# Variants of an antibody Fv against ribosomal protein uL23

The target was the archaeal large ribosomal subunit protein uL23.

Target sequence: MKNPHDVIVHPLITEKTVATMERDNILTFIVTMESNKQDIYNAVEELYEVEVEKVSTTVLSSGKKKAYVKLKEEYPADEVATKIGVF

Starting Fv, numbered sequentially along each chain: VH: QVQLVQSGAEVKKPGASVKVSCKASGYDFEYYALHWVRQAPGQGLEWMGRIIPYEGETKYAPRLQDRVTMTRDTSTSTVYMELSSLRSEDTAVYYCARIEVDAKEDYWGQGTTVTVSS VL: DVVMTQSPLSLPVTLGQPASISCKSSQSLVEISSLSVLHWFQQRPGQSPRRLIYKESNRASGVPDRFSGSGSGTDFTLKISRVEAEDVGVYYCMQQSFLLSTFGQGTRLEIK

A model of the two together, with the target as the first chain:
């Protein structure tokens, strides 16, 4: 298991990601390029004590990787985001 | 340690523009919103807007949105607030601040006095 | 537009006595956004503001436990259990949402 702090670089908080968080129960992160979906799944569940439903990723033109992490309905993403404390 | 250091005092005539800078250090600049808050002499605090440096996303107070522009330079970790068409009532101390929803610390710049007089 | 209304605007207090400041939002914070929260700030004479209370009831770093915040929805309160001379200043509530934020007009606390 990779260290979660070596997987999650930073939560990504923008107007768009807040809208998808509220609408779709998705948290958005910048993650390391070497991380795969399972690494991200495990890191988010461990760091924030939640259950993840689905992970999607895309590589940005900047060379960074963005992850969309849908949480199970029992874990409202907006409540989890306030625990993260970055916005 | 987080620091926000602002540019120096400005004196302007009505109708001019002013651009105040706020240089951030001690944290990952791109991922935290920076707010601008002003305070006219003897008055309360007025929220002007905020910028998220990651992609430069801005939101402005409705009263000011026609005259205020916020930008950033990620290479220097600096945000800028520009206020155009200055009026005497824009005389104030202008603060930049990092204020997170769920954090024990907030960080304020030292303030920049802008005086608008004829 | 969200309006934050503080009362009283001027609060003379005897040293050692309690003080209470009210902040009312024109809209429930939940209706503004699921991410909207209320903070309390203190500004001492000649200084930058500092946060005392974040997210309605949590004390910021270095804030004495004589300060407490409470409330939800539209009605919020800052209490000081025993006012000290160093508490002189202006107190602001602030609604913070991801989109827009709003300060109250301020409450000036003075020692009688």
């Amino acid at each position: 298991m990779k260290n979660p702090h070596d997987v999650i670089v930073h939560p990504l908080i923008t107007e768009k990601t807040v809208a998808t968080m509220e609408r779709d129960n998705i948290l958005t992160f910048i993650v390391t390029m070497e991380s795969n979906k399972q690494d991200i799944y495990n890191a988010v569940e461990e760091l924030y004590e939640v259950e993840v439903e689905k992970v999607s990723t895309t590589v940005l033109s900047s060379g960074k990787k963005k992850a969309y992490v849908k949480l199970k309905e029992e874990y409202p993403a907006d409540e989890v985001a306030t625990k993260i404390g970055v916005f | 340690q987080v620091q926000l250091v602002q540019s120096g005092a400005e004196v302007k005539k009505p109708g001019a523009s002013v651009k105040v800078s706020c240089k951030a250090s001690g944290y990952d600049f791109e991922y935290y919103a920076l707010h601008w808050v002003r305070q006219a002499p003897g008055q309360g605090l007025e929220w002007m807007g905020r910028i998220i440096p990651y992609e430069g996303e801005t939101k402005y107070a409705p009263r000011l949105q026609d005259r205020v522009t916020m930008t950033r330079d990620t290479s220097t970790s600096t945000v800028y607030m520009e206020l155009s068409s200055l009026r005497s009532e824009d005389t104030a101390v202008y603060y930049c601040a990092r204020i997170e929803v769920d954090a024990k610390e907030d960080y304020w710049g030292q303030g920049t006095t802008v005086t608008v007089s004829s | 537009d969200v309006v934050m209304t503080q009362s009283p605007l001027s609060l003379p207090v005897t040293l050692g006595q309690p003080a209470s400041i009210s902040c009312k939002s024109s809209q429930s914070l939940v209706e503004i956004s699921s991410l909207s929260v209320l903070h309390w700030f203190q500004q001492r004479p000649g200084q930058s503001p500092r946060r005392l209370i974040y997210k309605e009831s949590n004390r910021a770093s270095g804030v004495p436990d004589r300060f407490s915040g409470s409330g939800s929805g539209t009605d919020f309160t800052l209490k000081i259990s025993r006012v000290e001379a160093e508490d002189v200043g202006v107190y602001y509530c602030m609604q913070q949402s991801f989109l827009l934020s709003t300060f109250g007009q301020g409450t000036r606390l003075e020692i009688k």

All structures and binding outcomes described here were computed, not measured.

## 1. Light position 99

The first edit, light L99H, raised computed binding, and the variant became the parent, the design on which the next step was built. Neither leucine nor histidine held a steady target contact at this CDR-L3 position, so the contacts did not explain the gain.

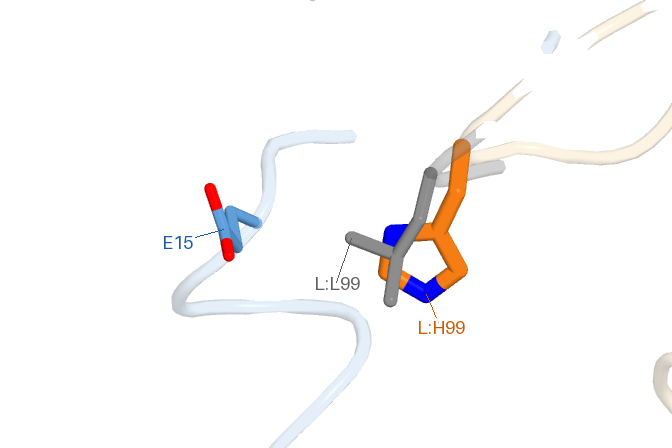
Light L99H near target Glu15, with the old side chain in gray, the new in orange and the target in blue. These views use one predicted model apiece and draw its polar contacts as dashes; the text counts only contacts that most of the models share.

## 2. Heavy positions 31 and 100, light position 98

Heavy Y31Q/E100V with light F98T ranked far lower and was discarded. In the parent, heavy Tyr31 lay against target His10 and Ile30, heavy Glu100 met target Val86, and light Phe98 covered target Ile13, Thr14, Glu15 and Val18. The variant could not be placed reliably. Removing two aromatic rings was a plausible cause, although no edit was isolated.

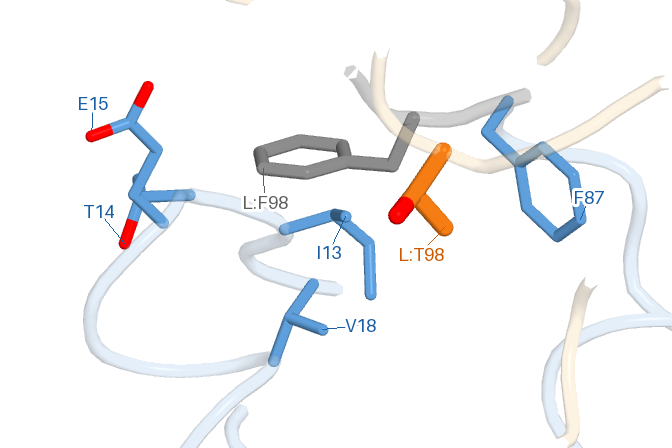
Light F98T beside target Ile13, Thr14, Glu15, Val18 and Phe87.

## 3. Heavy positions 33 and 100

With heavy A33I/E100S, computed binding went up sharply, and both edits were kept. Heavy Ile33 grazed target Phe87, where alanine had made no steady contact, and heavy Ser100 exchanged the glutamate's packing on target Val86 for a faint touch on Phe87. Elsewhere, heavy Arg50 gained a salt bridge to target Glu15, heavy Tyr54 reached target Thr14, and heavy Glu57 no longer held its like charge close to Glu15. The benefit may therefore have come from a better seating of CDR-H2.

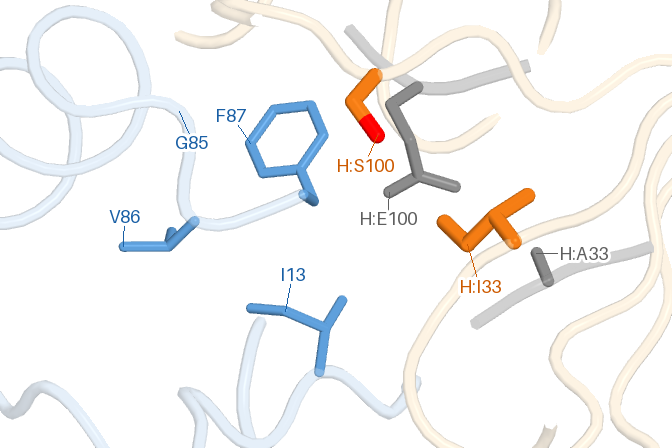
Heavy A33I/E100S with target Ile13, Gly85, Val86 and Phe87.

## 4. Heavy positions 32, 52 and 54

By the model, heavy Y32D/I52V/Y54H was much less likely to bind, and the parent stood. Heavy Tyr32 had packed and hydrogen-bonded with target His10, Ile52 had rested on target Thr14, and Tyr54 on target Leu12 and Thr14. All three replacements were smaller, probably thinning the packing along this stretch, but no dependable pose was available to confirm it.

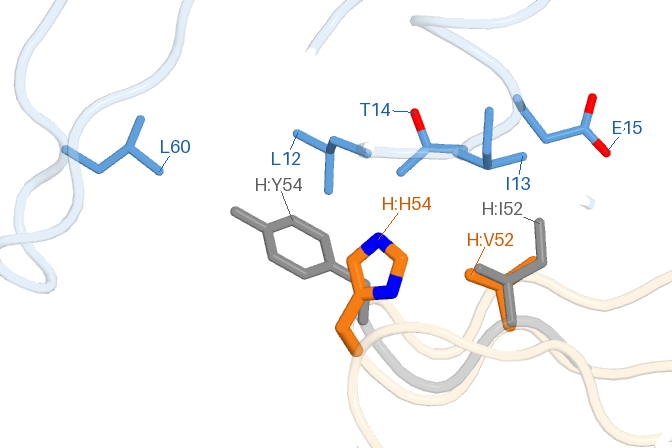
Heavy I52V/Y54H near target Leu12, Thr14 and Leu60.

## 5. Heavy positions 54 and 100, light position 30

Heavy Y54W/S100E with light V30K ranked higher and became the parent. Heavy Trp54 kept the tyrosine's contacts with target Leu12 and Thr14 and extended to target Ile30 and Leu60. The restored heavy Glu100 leaned on target Phe87, light Lys30, like the valine before it, made no steady contact, and heavy Tyr31 lost its hydrogen bond to target Lys64. Wider coverage of a mostly nonpolar patch by the indole was a reasonable explanation, though the three edits were not separated.

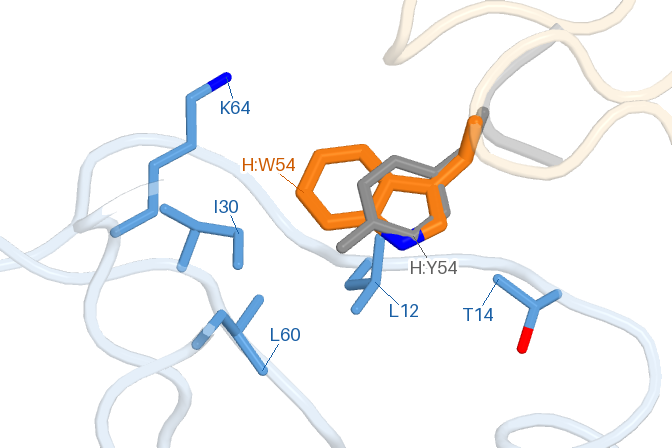
Heavy Y54W among target Leu12, Thr14, Ile30, Leu60 and Lys64.

## 6. Heavy position 54

Heavy W54S alone sent computed binding steeply down and was rejected. Serine only brushed target Thr14 and gave up Leu12, Ile30 and Leu60. A salt bridge from heavy Glu30 to target Lys64 also disappeared, as did the contacts of heavy Tyr32 with target His10. The large ring thus appeared both to bury surface and to steady the neighbouring CDR-H1 contacts.

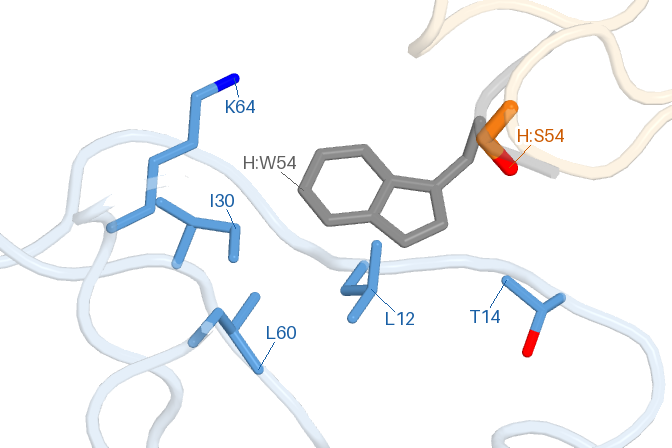
Heavy W54S facing target Leu12, Thr14, Ile30, Leu60 and Lys64.

## 7. Heavy position 106

Heavy D106T made the Fv more likely to bind, by the model, and was carried forward. The edit removed a negative charge from CDR-H3, but neither residue engaged the target steadily, and the contacts offered no explanation.

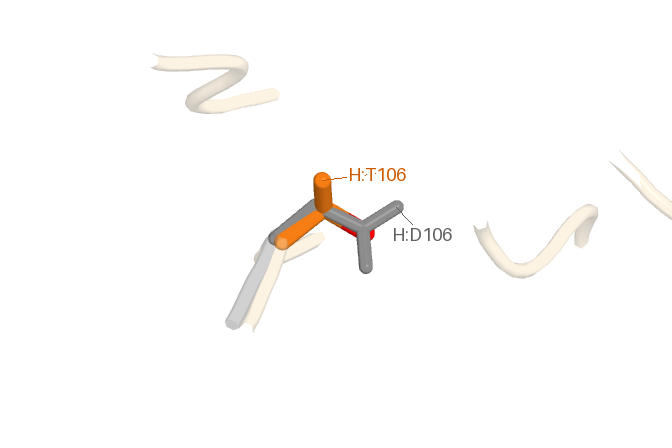
Heavy D106T, with no target residue near enough to be drawn.

## 8. Heavy position 50, light positions 34 and 37

Combining heavy R50Y with light S34N/V37L gave a far lower rank, leaving the parent in place. Heavy Arg50 had formed a salt bridge with target Glu15, light Ser34 had hydrogen-bonded to target Asp78, and light Val37 had just reached target Thr82. Tyrosine could not supply the arginine's charge, but the variant's pose was uncertain and the light edits may also have contributed.

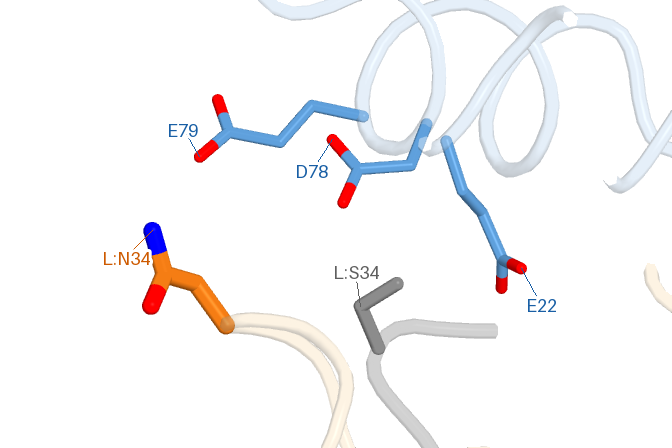
Light S34N, overlaid on the parent's pose, with target Glu22, Asp78 and Glu79.

## 9. Heavy positions 33 and 54

Computed binding fell substantially with heavy I33F/W54Y, and neither edit was retained. Heavy Phe33 added target Ile13 to the isoleucine's contact with Phe87, whereas Tyr54 kept only target Leu12 from the tryptophan's broad patch. Heavy Glu57 again came close to the like charge of target Glu15. The bulkier residue at 33 may have displaced CDR-H2, compounding the effect of the smaller ring at 54.

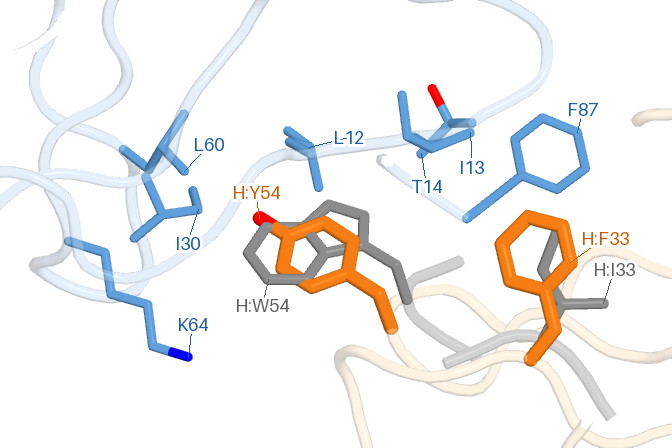
Heavy I33F/W54Y with target Leu12, Ile13, Thr14, Ile30, Leu60 and Phe87.

## 10. Heavy positions 54, 57 and 100

Heavy W54M/E57V/E100T ranked far below the parent and was set aside. Met54 retained only target Leu12. Val57 still lay against target Glu15 but could not make the glutamate's hydrogen bond to its backbone, and Thr100 met target Phe87 instead of Val86. Heavy Glu55 gained packing on target Thr14, yet the CDR-H1 contacts lost in step 6 vanished again, consistent with a supporting role for the ring at 54.

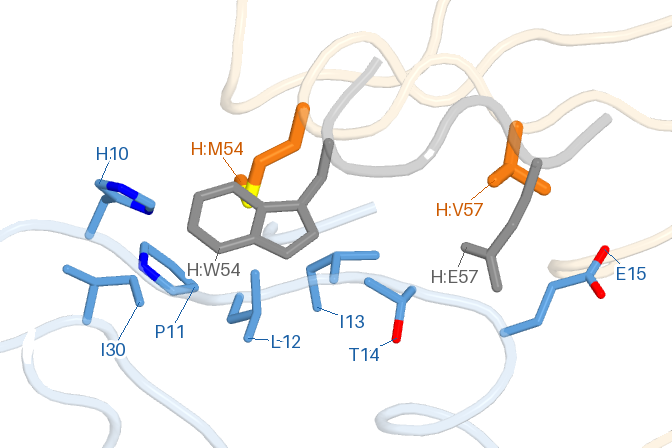
Heavy W54M/E57V alongside target His10 to Glu15 and Ile30.

## 11. Heavy position 31, light position 35

The model judged heavy Y31M with light L35D much less likely to bind, so the parent was kept. Heavy Tyr31 had covered target Val9, His10 and Ile30, and light Leu35 had sat among target Met21, Asp78 and Phe87. No trustworthy pose emerged. An aspartate would be expected to suit neither those nonpolar neighbours nor acidic Asp78, although the lost tyrosine could also have mattered.

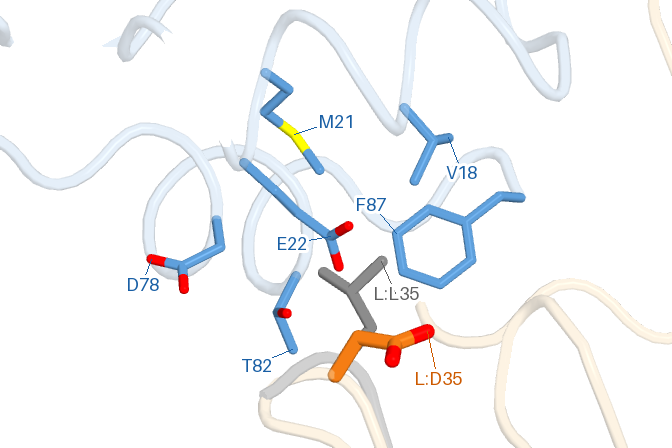
Light L35D, overlaid on the parent's pose, near target Met21, Asp78 and Phe87.

## 12. Heavy positions 54 and 104, light position 96

Heavy W54Y/K104P with light Q96L ranked lower and was not adopted. Heavy Tyr54 held target Leu12 and Thr14 but lost Ile30, Leu60 and Lys64, while heavy Tyr31 regained its hydrogen bond to that lysine. Heavy position 104 had no steady contact in either form, and light Leu96 lost the glutamine's marginal touch on target Phe87. The result fitted a preference for tryptophan without isolating it.

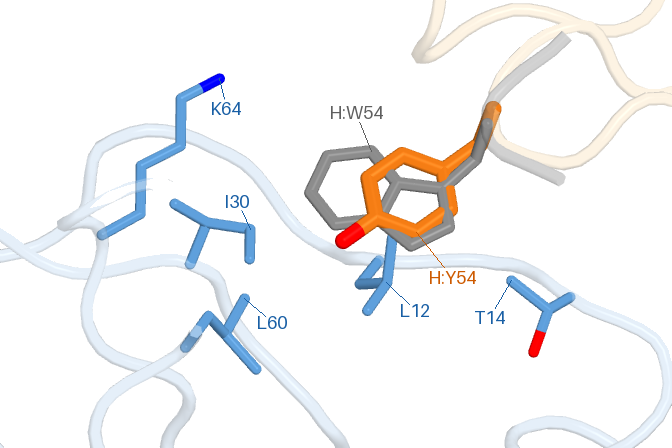
Heavy W54Y against target Leu12, Thr14, Ile30, Leu60 and Lys64.

## 13. Heavy position 52, light position 34

After heavy I52R with light S34H, computed binding went far down, and the pair was dropped. Heavy Ile52 had rested on target Thr14, and light Ser34 had packed and hydrogen-bonded with target Asp78. Both replacements were larger and may have crowded these sites, but the model settled on no convincing arrangement.

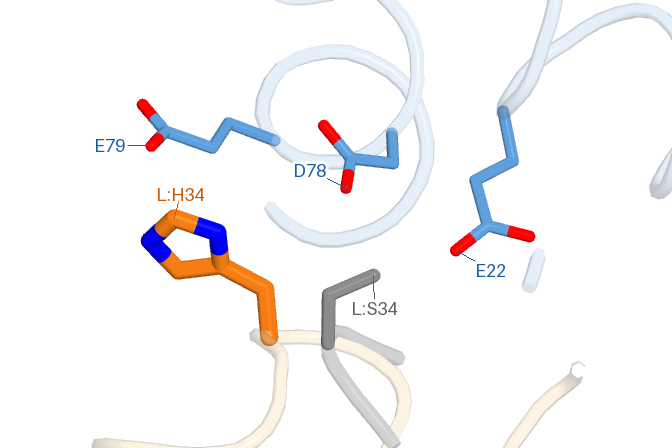
Light S34H near target Glu22, Asp78 and Glu79.

## 14. Heavy position 102

Heavy D102E left the rank essentially unchanged, and the parent kept its aspartate. Glutamate preserved the packing and backbone hydrogen bond with target Gly85 and also reached target Ile84, while light His99 gained a hydrogen bond to target Glu15. The swap was probably tolerated because the bond to Gly85 ran between main chains. The extra contacts brought no evident benefit.

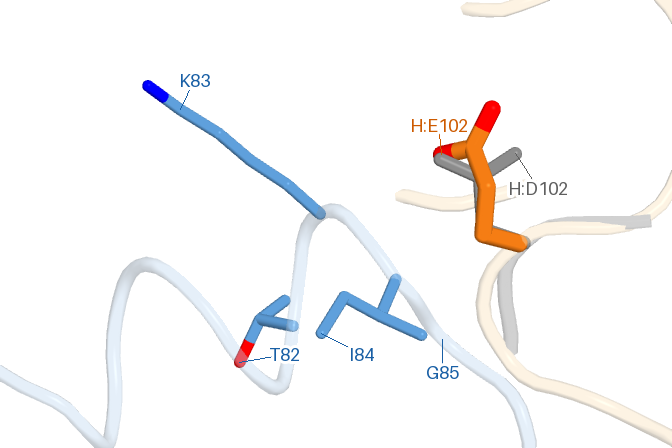
Heavy D102E beside target Thr82, Lys83, Ile84 and Gly85.

## 15. Heavy position 102, light positions 34 and 98

Heavy D102Q with light S34L/F98K was far less likely to bind, by the model, and was discarded. Its placement was unreliable, leaving the fate of the bond to target Gly85 unknown. Light Leu34 lacked serine's hydroxyl for bonding to target Asp78, and light Lys98 put a charge where phenylalanine had covered target Ile13, Thr14, Glu15, Val18 and Phe87. Either change could have been costly.

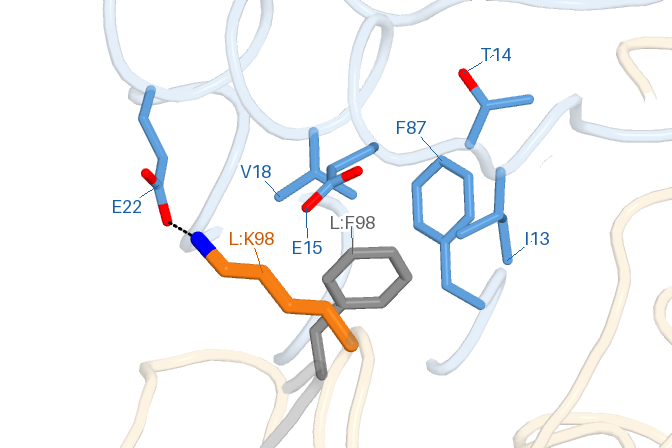
Light F98K with target Ile13, Thr14, Glu15, Val18, Glu22 and Phe87.

## 16. Heavy positions 52 and 100

Heavy I52K/E100F ranked much lower and did not replace the parent. The Fv adopted a different pose, in which Lys52 lost the isoleucine's contact with target Thr14, and Phe100 lay on target Ile13, Thr14 and Glu15 rather than Val86. The new aromatic contacts thus belonged to a rearranged interface and were not simply additions to the old one.

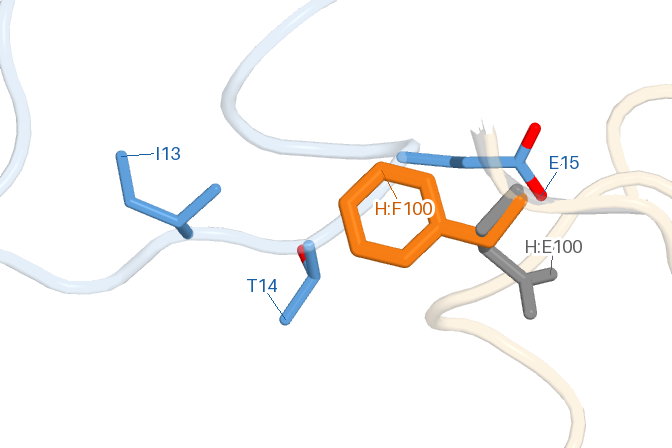
Heavy E100F near target Ile13, Thr14 and Glu15, with the parent overlaid on the new pose.

## 17. Heavy position 50

The single edit heavy R50K lowered computed binding greatly and was rejected. Lysine kept the positive charge but scarcely reached target Glu15, and the salt bridge was lost. Charge alone seemed insufficient here: the pairing probably needed the reach and hydrogen-bonding geometry of arginine's guanidinium group.

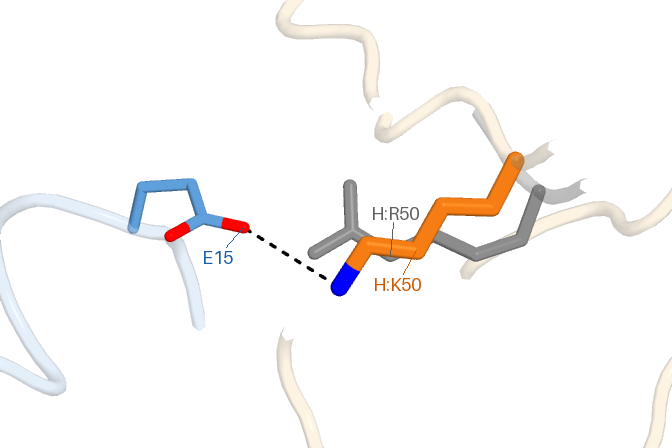
Heavy R50K opposite target Glu15.

## 18. Heavy position 30

With heavy E30I, computed binding stayed about level, and the parent was retained. Isoleucine replaced a salt bridge to target Lys64 with only a glancing contact. Unlike the bridge at heavy Arg50, this one appeared to contribute little net benefit.

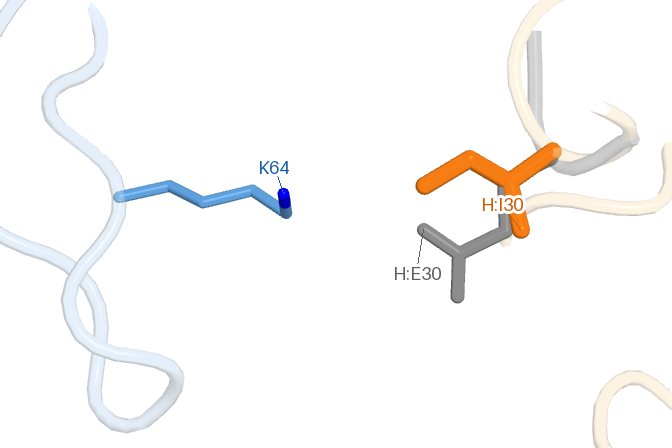
Heavy E30I next to target Lys64.

## The final design and the preferences of the target

The best design was the parent formed in step 7, which ranked far above the start and had a confidently predicted interface. It carried heavy A33I/Y54W/D106T and light V30K/L99H, with heavy position 100 back at glutamate.

Final sequence: VH: QVQLVQSGAEVKKPGASVKVSCKASGYDFEYYILHWVRQAPGQGLEWMGRIIPWEGETKYAPRLQDRVTMTRDTSTSTVYMELSSLRSEDTAVYYCARIEVDAKETYWGQGTTVTVSS VL: DVVMTQSPLSLPVTLGQPASISCKSSQSLKEISSLSVLHWFQQRPGQSPRRLIYKESNRASGVPDRFSGSGSGTDFTLKISRVEAEDVGVYYCMQQSFHLSTFGQGTRLEIK

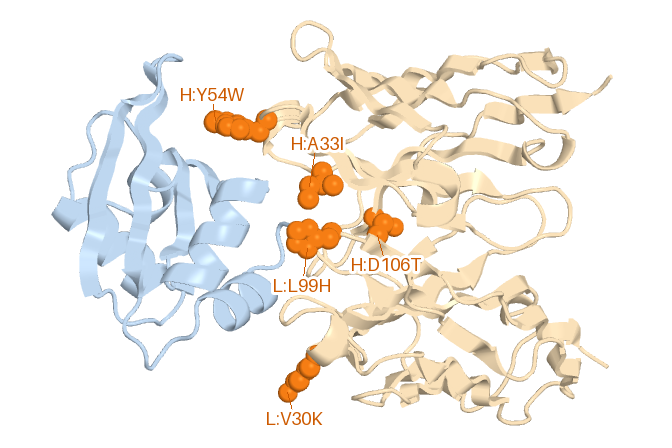
The final complex, with the target in pale blue, the binder in pale orange and side chains that differ from the start as orange spheres.

The predictions favored nonpolar cover over two target patches. Around target Leu12, Ile30 and Leu60, they preferred tryptophan at heavy 54, and every variant that replaced it ranked lower. Around target Ile13, Val18, Met21 and Phe87, they favored aromatic light Phe98 with aliphatic light Leu35 and heavy Ile33, although this evidence came from combined edits. The same caution applied to keeping heavy Tyr31 and Tyr32 on target His10, heavy Ile52 on target Thr14, and the small hydroxyl side chain of light Ser34 at target Asp78.

The clearest polar preference was for arginine at heavy 50, facing target Glu15 alongside heavy Lys59. Heavy Val101 and Asp102 held the target's C-terminal residues through backbone hydrogen bonds, and glutamate served about equally at 102. The acid at heavy 30 was dispensable. The predictions argued against shrinking heavy 54 or putting lysine at heavy 50 and, less directly, against long cationic residues at heavy 52, bulky rings at heavy 33 or 100, larger residues at light 34, and charges at light 35 or 98.